Student: Which surface of the target does this nanobody cover? The target is a 3-keto-disaccharide hydrolase domain-containing protein from Bacteroidota.

Target sequence: MKKSILSLSVLGLLASACGSAEKGDTEKESVQEEVAVKTETASQEEWTPLFNGQNLDGWTSYNKETVGPAWKVEDGVLYLDASNKENWQVNGGGDIVTDKVYGNFHLKLDWKISENGNSGIIFLVQELDKYKHSWNTGPEYQLLDNDGHPDGKIEKHRTGDLYDLIKATEEAENPVGEWNTSEIIVNQGKLTFKLNGVTTVETTLWNDSWNELIANSKFKNTEGFGQYQEGKIALQDHGNNVWFKNIMIKEL

Starting nanobody: QVQLQESGGGLVQAGGSLRLSCAASGSTFVVGNMGWYRQAPGKEREFVATILRDGSTIYADSVKGRFTISRDNAKNTVYLQMNSLKPEDTAVYYCAVELLEDELSVRGNYYWGQGTQVTVSS

Modelled complex:
């Protein structure tokens, strides 16, 4: 517990390099930006929070400049309040995405979901005008009440699945309403999902086999799906209450 | 905006049949997957049957061979034909309908009906 605070002190030291206001010379800024990307990747071998526990700094609604008001923070928990719907959609909802882009990463978070709930963690997401939804480009770690939600009866749509592509090898979810820990690891084209410490998916991205998975899925005609080697992380609004905490990332 | 109208419930003798309907009405949506769930007093809601957008079907083991799910896409309606009813089938039956933004959408939110009572007397 206290060691993560020590790691935050190291991050604070990196933040004191706010000498970014040092009016970086053009060549040094170019080198600093390339080095900062490499340094951030190397120096981010420690866990850093994507969610600060207090507010939604670092997040926006997909293709928006603000976060929809249905996403709320209480007692260190980020949640979607899906109680107010208009036109079958959560009023003030929508998926939320990180400000930062990640290539190789290890994401870890805790989540819980309402009875009959559906949500997801979507990664490698592109925010471009031609992509109306985060799922146009980003593959998804499925979060679901497997017994209560209709998708729970559809192969490859259950908790811990790589949505519509790969069925989890084991079902390791805790009962609905209880917290789960999920992990997504992308490293040099290798994708790993974990649920409560159990590996549920392992696959290789961006090869012929990957493209065959897409071609045999609901995404076969979805331009750009699963084709980007870096992107943002999104938390899905699928119309149900969902809670997240301890959202941590390590760049690899 | 979107309304789900369930009908066809009621009281029936064991061995009898009922046909449930659930029609989705409103504008500006495409209907995806559709299904039926049920909840007996004091019990958790349980899956009964689903019919996917492509017409394929999935049934709970407890109803296989007795219940048939079907859909009429022109009417945005899902049906549940329930034959050889048993007292254990007594429950409130709920439809669940996935609503999509357009024909190209691969996912949508689910809406639930208000439920229709089915009572099977012995």
């Amino acid at each position: 517990m206290k060691k993560s605070i020590l790691s935050l002190s190291v991050l604070g030291l990196l933040a004191s390099a706010c000498g970014s206001a040092e009016k970086g010379d053009t060549e040094k800024e170019s080198v600093q930006e390339e080095v900062a990307v490499k340094t951030e990747t190397a120096s981010q071998e420690e866990w850093t929070p994507l969610f600060n526990g207090q507010n939604l700094d670092g997040w926006t609604s997909y293709n928006k400049e603000t976060v929809g008001p249905a996403w709320k923070v209480e007692d260190g928990v980020l949640y979607l309040d899906a109680s107010n719907k208009e036109n079958w959609q959560v009023n003030g909802g929508g998926d939320i995405v990180t400000d930062k882009v990640y290539g190789n990463f290890h994401l870890k978070l805790d989540w819980k979901i309402s009875e009959n709930g559906n949500s997801g963690i979507i990664f490698l997401v592109q925010e471009l005008d031609k992509y109306k939804h985060s799922w146009n480009t980003g593959p998804e770690y499925q979060l679901l009440d497997n017994d209560g939600h209709p998708d729970g009866k559809i192969e490859k749509h259950r908790t811990g699945d790589l949505y519509d592509l790969i069925k989890a090898t084991e079902e390791a979810e805790n009962p609905v309403g209880e917290w789960n820990t999920s992990e997504i690891i992308v490293n040099q084209g290798k994708l790993t999902f974990k649920l409560n410490g159990v590996t549920t998916v392992e696959t290789t991205l961006w090869n012929d086999s990957w493209n065959e998975l897409i071609a045999n899925s609901k995404f076969k005609n979805t331009e750009g799906f699963g084709q980007y080697q870096e992107g943002k992380i999104a938390l899905q609004d699928h119309g149900n209450n969902v809670w997240f905490k301890n959202i941590m990332i390590k760049e690899l | 905006q979107v309304q789900l109208q369930e009908s066809g419930g009621g009281l029936v003798q064991a061995g009898g049949s009922l046909r449930l309907s659930c029609a989705a009405s409103g504008s500006t949506f495409v209907v995806g997957n559709m299904g039926w769930y049920r909840q007996a007093p004091g019990k958790e809601r349980e899956f009964v049957a689903t019919i996917l957008r492509d017409g394929s079907t999935i049934y709970a083991d407890s109803v296989k061979g007795r219940f048939t799910i079907s859909r009429d896409n022109a009417k945005n309606t899902v049906y549940l034909q329930m034959n050889s009813l048993k007292p254990e089938d007594t429950a409130v039956y709920y439809c669940a309908v996935e609503l999509l933004e357009d024909e190209l959408s691969v996912r949508g939110n689910y809406y639930w009906g208000q439920g229709t009572q089915v009572t099977v007397s012995s």

Tutor: A patch of loops, strands and helices. Numbering each chain sequentially, the target offers aromatic Trp88 and Trp135, a ridge from Pro150 to Ile154, and a polar cluster around Glu140. The binder covers it mainly with CDR3. All structures and binding outcomes here are computed, not measured.

Student: The first trial puts glutamate in place of the binder's Ile58 and threonine in place of Gly108. Ile58 rests on the target's Lys153, and Gly108's backbone hydrogen-bonds to its His238.

Tutor: Computed binding goes down sharply. Thr108 keeps that bond, but Glu58 only grazes Lys153, and the binder's Arg107 loses bonds to the target's Asp151 and His238. Lost packing or crowding could be responsible.

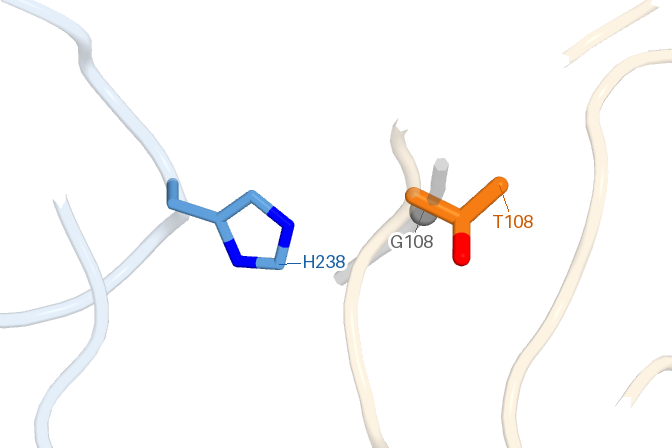
Threonine in place of Gly108 near His238, with old side chains gray, new ones orange and target residues blue. Dashes in these pictures mark polar contacts in a single prediction; the text follows the consensus of the predictions, so the two can differ.

Student: What about histidine in place of Ser105, which just brushes the target's Trp135?

Tutor: Predicted binding is weaker. The histidine lies against the target's His133 and Trp135 and hydrogen-bonds to His133, but the binder's Asp102 loses its salt bridge to Lys132. That loss may outweigh the gains in this setting.

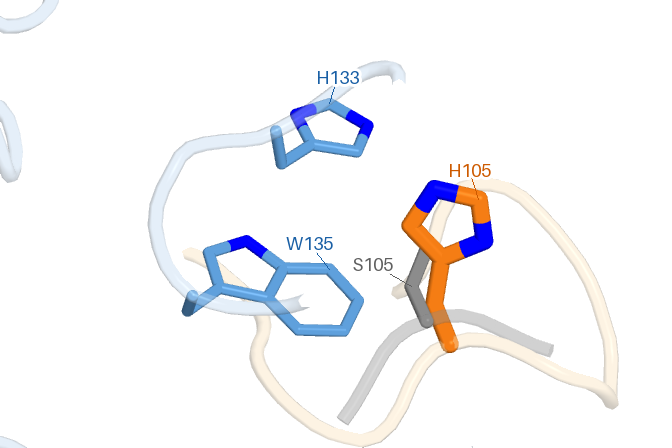
Histidine in place of Ser105, with the target's His133 and Trp135.

Student: Next come glycine in place of Leu52, arginine in place of Glu101 and phenylalanine in place of Tyr110. On the target, Leu52 touches Ile154, Glu101 hydrogen-bonds to His133, and Tyr110 lies on His149 and Pro150 while bonding to Asp151.

Tutor: The calculation strongly disfavors them and yields no reliable complex. Removing a hydrophobic side chain, reversing a charge and deleting a hydroxyl could each hurt.

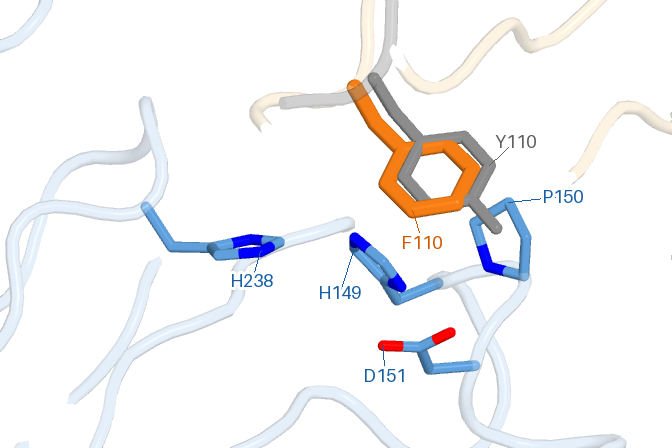
Phenylalanine in place of Tyr110, with the target's His149, Pro150, Asp151 and His238.

Student: And asparagine in place of Leu52 alone, at that Ile154 contact?

Tutor: It is predicted to be deleterious. Asn52 hardly reaches the target's Ile154, and a polar amide probably suits that greasy partner less than leucine does.

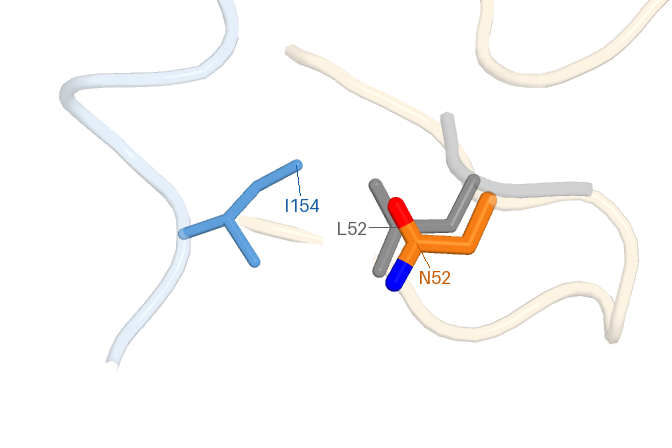
Asparagine in place of Leu52, beside the target's Ile154.

Student: How about asparagine in place of Arg107? The arginine forms salt bridges with the target's Glu140 and Asp151, hydrogen-bonds to Asn118, Gln142 and His238, and leans on Tyr163.

Tutor: That is predicted to be about neutral, so the starting design stays. Asn107 touches the target's Trp135 and hydrogen-bonds to Tyr163 instead. Perhaps burying arginine costs nearly as much as its bonds return.

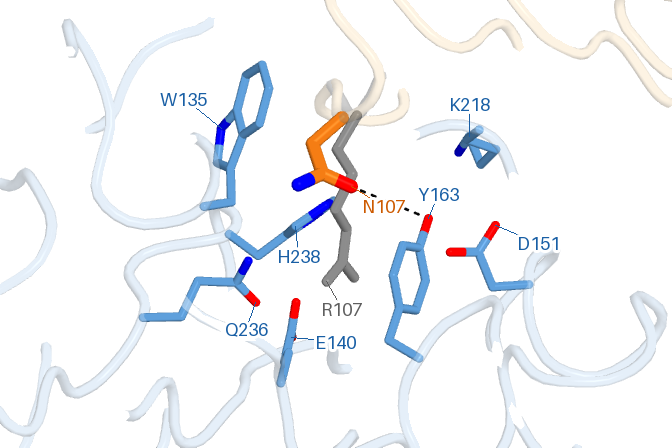
Asparagine in place of Arg107, among target residues including Trp135, Glu140, Asp151 and Tyr163.

Student: Now threonine in place of Leu52, serine in place of Asp102 and arginine in place of Tyr110. The old residues meet the target at Ile154, Lys132 and His149 to Asp151, respectively.

Tutor: Predicted binding is far weaker, with no dependable pose to inspect. The edits remove a leucine, a salt-bridging acid and an aromatic ring together, so none can be singled out.

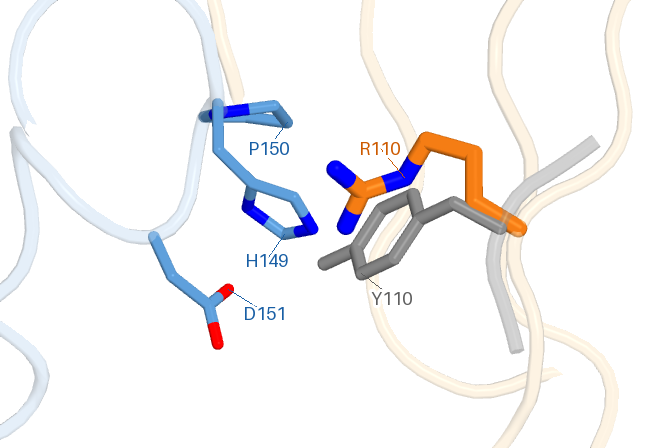
Arginine in place of Tyr110, with the target's His149, Pro150 and Asp151.

Student: What of isoleucine in place of Asn109, which hydrogen-bonds to the backbone of the target's Trp88?

Tutor: Computed binding goes up, making this the current lead. Ile109 nestles against the target's Trp88, His238 and Gly239, and the binder's Thr28 gains a hydrogen bond to Trp88. Although Arg107 loses its bonds to Asp151 and His238, hydrophobic packing between the rings seems worth more.

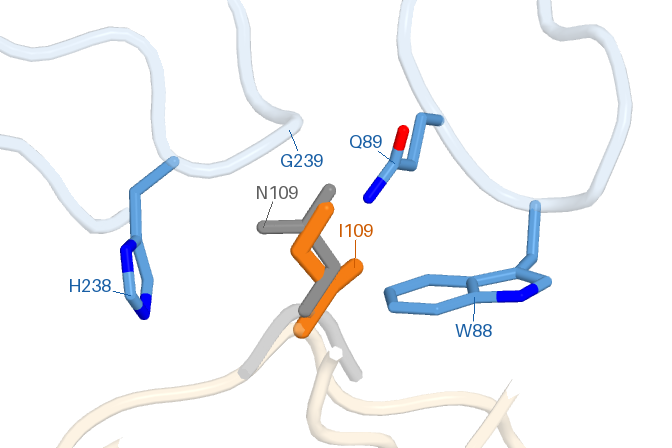
Isoleucine in place of Asn109, with the target's Trp88, Gln89, His238 and Gly239.

Student: Then aspartate in place of Leu104 and lysine in place of Arg107. Leu104 skims the target's Trp135, while Arg107 now bonds to Asn118, Glu140, Gln142 and Gln236.

Tutor: The calculation favors the pair, and both carry forward. Lys107 keeps those partners and adds a hydrogen bond to the backbone of the target's Ser119, while Asp104 stays peripheral. The slimmer lysine may fit better, though neither edit is tested alone.

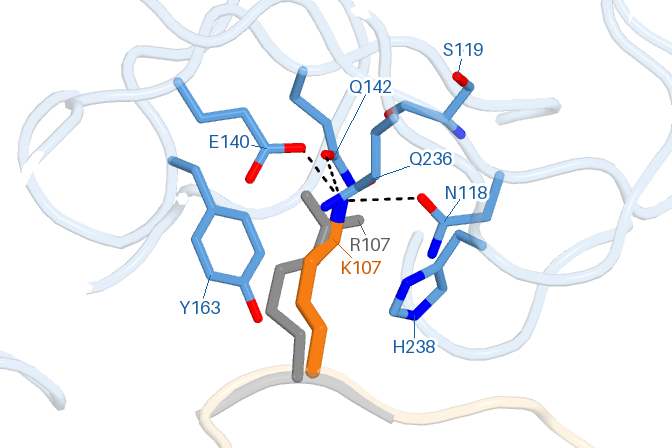
Lysine in place of Arg107, among target residues including Asn118, Ser119, Glu140, Gln142 and Gln236.

Student: Next are isoleucine in place of Val106, alanine in place of Gly108 and methionine in place of Tyr110. Val106 contacts the target's Trp135, Lys218 and Phe219, with backbone bonds to Tyr163 and Lys218. Gly108 bonds to His238, and Tyr110 covers His149 and Pro150.

Tutor: Computed binding goes down a long way. Ile106 still packs but loses the backbone bonds, Ala108 keeps its bond, and Met110 reaches only Pro150. Lys107 also lets go of the target's Ser119. This stretch may tolerate little reshaping.

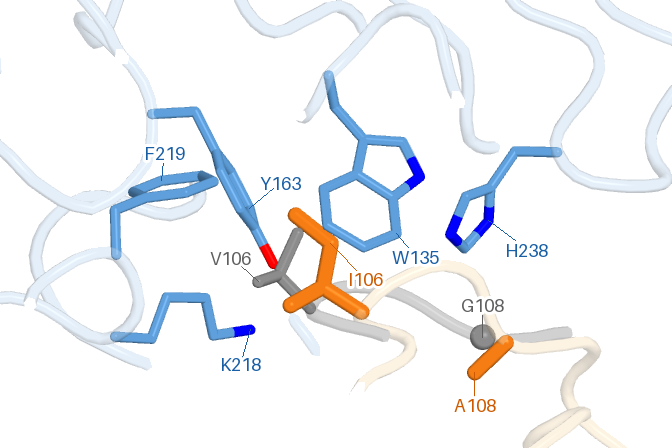
Isoleucine in place of Val106 and alanine in place of Gly108, with the target's Trp135, Tyr163, Lys218, Phe219 and His238.

Student: And leucine in place of Phe29 with serine in place of Leu99? Both old residues touch the target's Trp88.

Tutor: Predicted binding is essentially unchanged, and the current lead stands. Neither new residue holds a lasting contact, while the binder's Tyr110 regains its bond to Asp151. Those Trp88 contacts may be dispensable, or the changes may cancel.

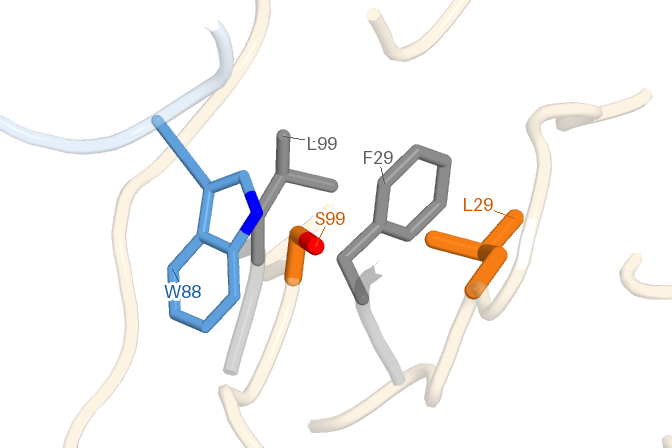
Leucine in place of Phe29 and serine in place of Leu99, near the target's Trp88.

Student: What about asparagine in place of both Thr28 and Ile58? Thr28 hydrogen-bonds to the target's Trp88, and Ile58 lightly touches Lys153 and Ile154.

Tutor: The pair is disfavored by the calculation. Neither asparagine settles on the target, and the binder shifts. New salt bridges to the target's Lys132 and Lys218 apparently fail to offset lost contacts at Trp88, Asn116 and Pro150.

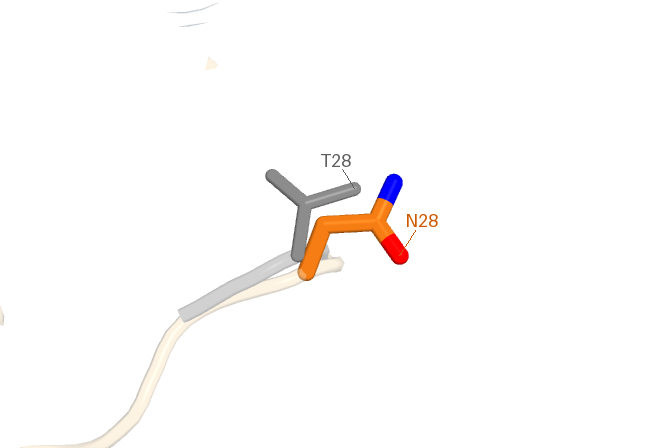
Asparagine in place of Thr28, with the old binder laid onto the new pose and no target residue close enough to draw.

Student: Now aspartate in place of Gly32, histidine in place of Ser105 and tyrosine in place of Ile109. Gly32 has no stable partner, Ser105 grazes the target's Trp135, and Ile109 contacts Trp88, Gln89, His238 and Gly239.

Tutor: Predicted binding is stronger, and this becomes the current lead. Asp32 forms a salt bridge with the target's Lys218, His105 lies against His133 and Trp135, and Tyr109 against Trp88 and His238. Charge pairing and ring packing may both help. His105 was disfavored alone earlier, so it may depend on context or simply be carried along.

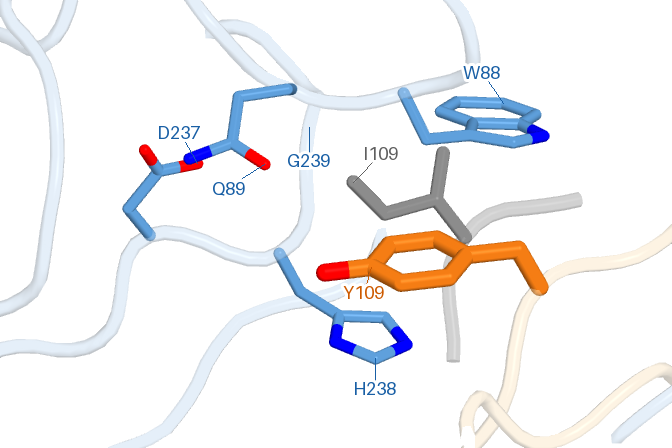
Tyrosine in place of Ile109, with the target's Trp88, Gln89, Asp237, His238 and Gly239.

Student: What happens with tyrosine in place of Asp32, the partner of the target's Lys218?

Tutor: Computed binding goes down. The ring rests on Lys218 but cannot form the salt bridge, suggesting that the charge matters.

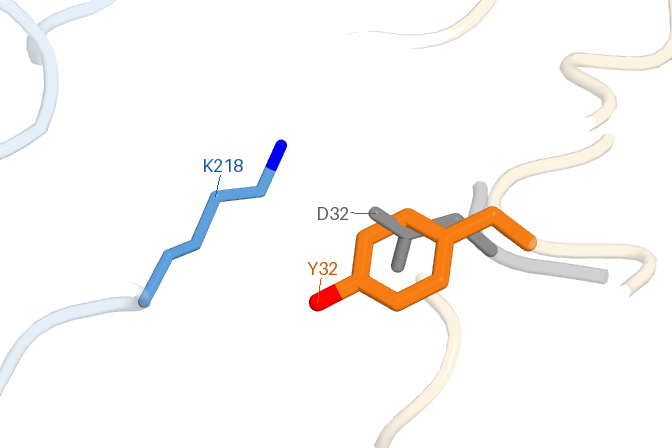
Tyrosine in place of Asp32, beside the target's Lys218.

Student: Consider phenylalanine in place of Asn33, glutamate in place of Asp104 and glutamine in place of Tyr110. Asn33 touches the target's Ile154, Asp104 skims Trp135, and Tyr110 covers His149 to Asp151, hydrogen-bonding to Asp151 and, through its backbone, Trp88.

Tutor: The set is predicted to be strongly deleterious. Phe33 spreads over the target's Pro150, Asp151 and Ile154, and Glu104 stays marginal. Gln110 bonds to His149 but drops Asp151 and Trp88, while Lys107 loses the target's Asn118. Losing the tyrosine is a plausible cause, though not isolated.

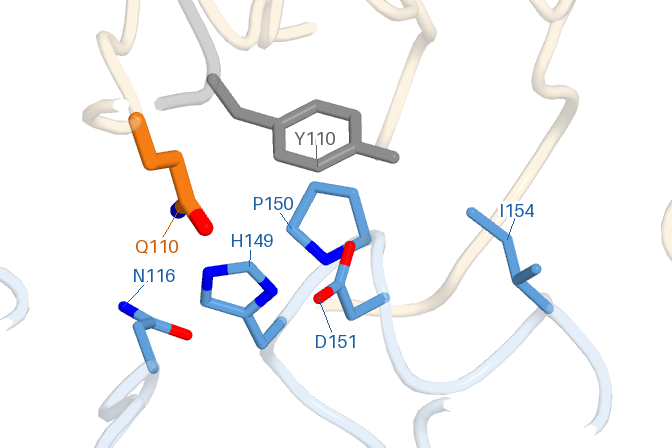
Glutamine in place of Tyr110, with the target's Asn116, His149, Pro150, Asp151 and Ile154.

Student: Which design comes out best overall?

Tutor: The current lead, carrying Asp32, Asp104, His105, Lys107 and Tyr109. Its modelled interface is confident, and its predicted binding is far stronger than at the start.

Final nanobody: QVQLQESGGGLVQAGGSLRLSCAASGSTFVVDNMGWYRQAPGKEREFVATILRDGSTIYADSVKGRFTISRDNAKNTVYLQMNSLKPEDTAVYYCAVELLEDEDHVKGYYYWGQGTQVTVSS

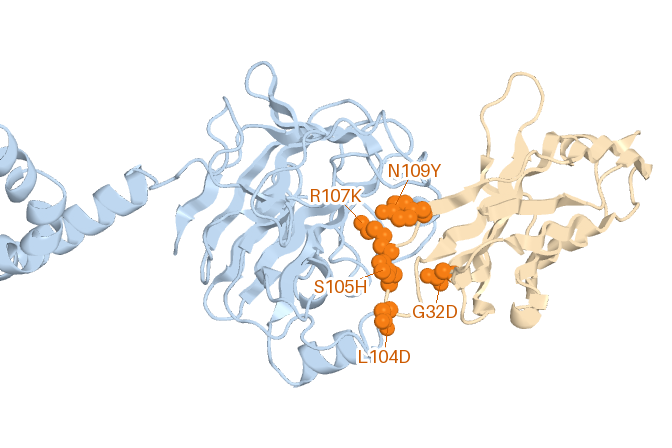
The final complex, with the target pale blue, the binder pale orange and side chains that differ from the start as orange spheres.

Student: So what does this target want from a binder?

Tutor: The predictions favor a CDR3 core with Val106 against the target's Trp135 and Phe219, Lys107 reaching Glu140, and a hydrophobic or aromatic residue at 109 against Trp88 and His238. Asparagine's tie with arginine at 107 cautions that charge there may be optional. Outside CDR3, they favor an acid at 32 facing the target's Lys218 and leucine at 52 on Ile154.

They disfavor small or polar residues at 52 and trading Asp32 for a ring. Every design replacing the binder's Ile58, Gly108 or Tyr110 also has weaker predicted binding, although always with other edits present, so those are best kept.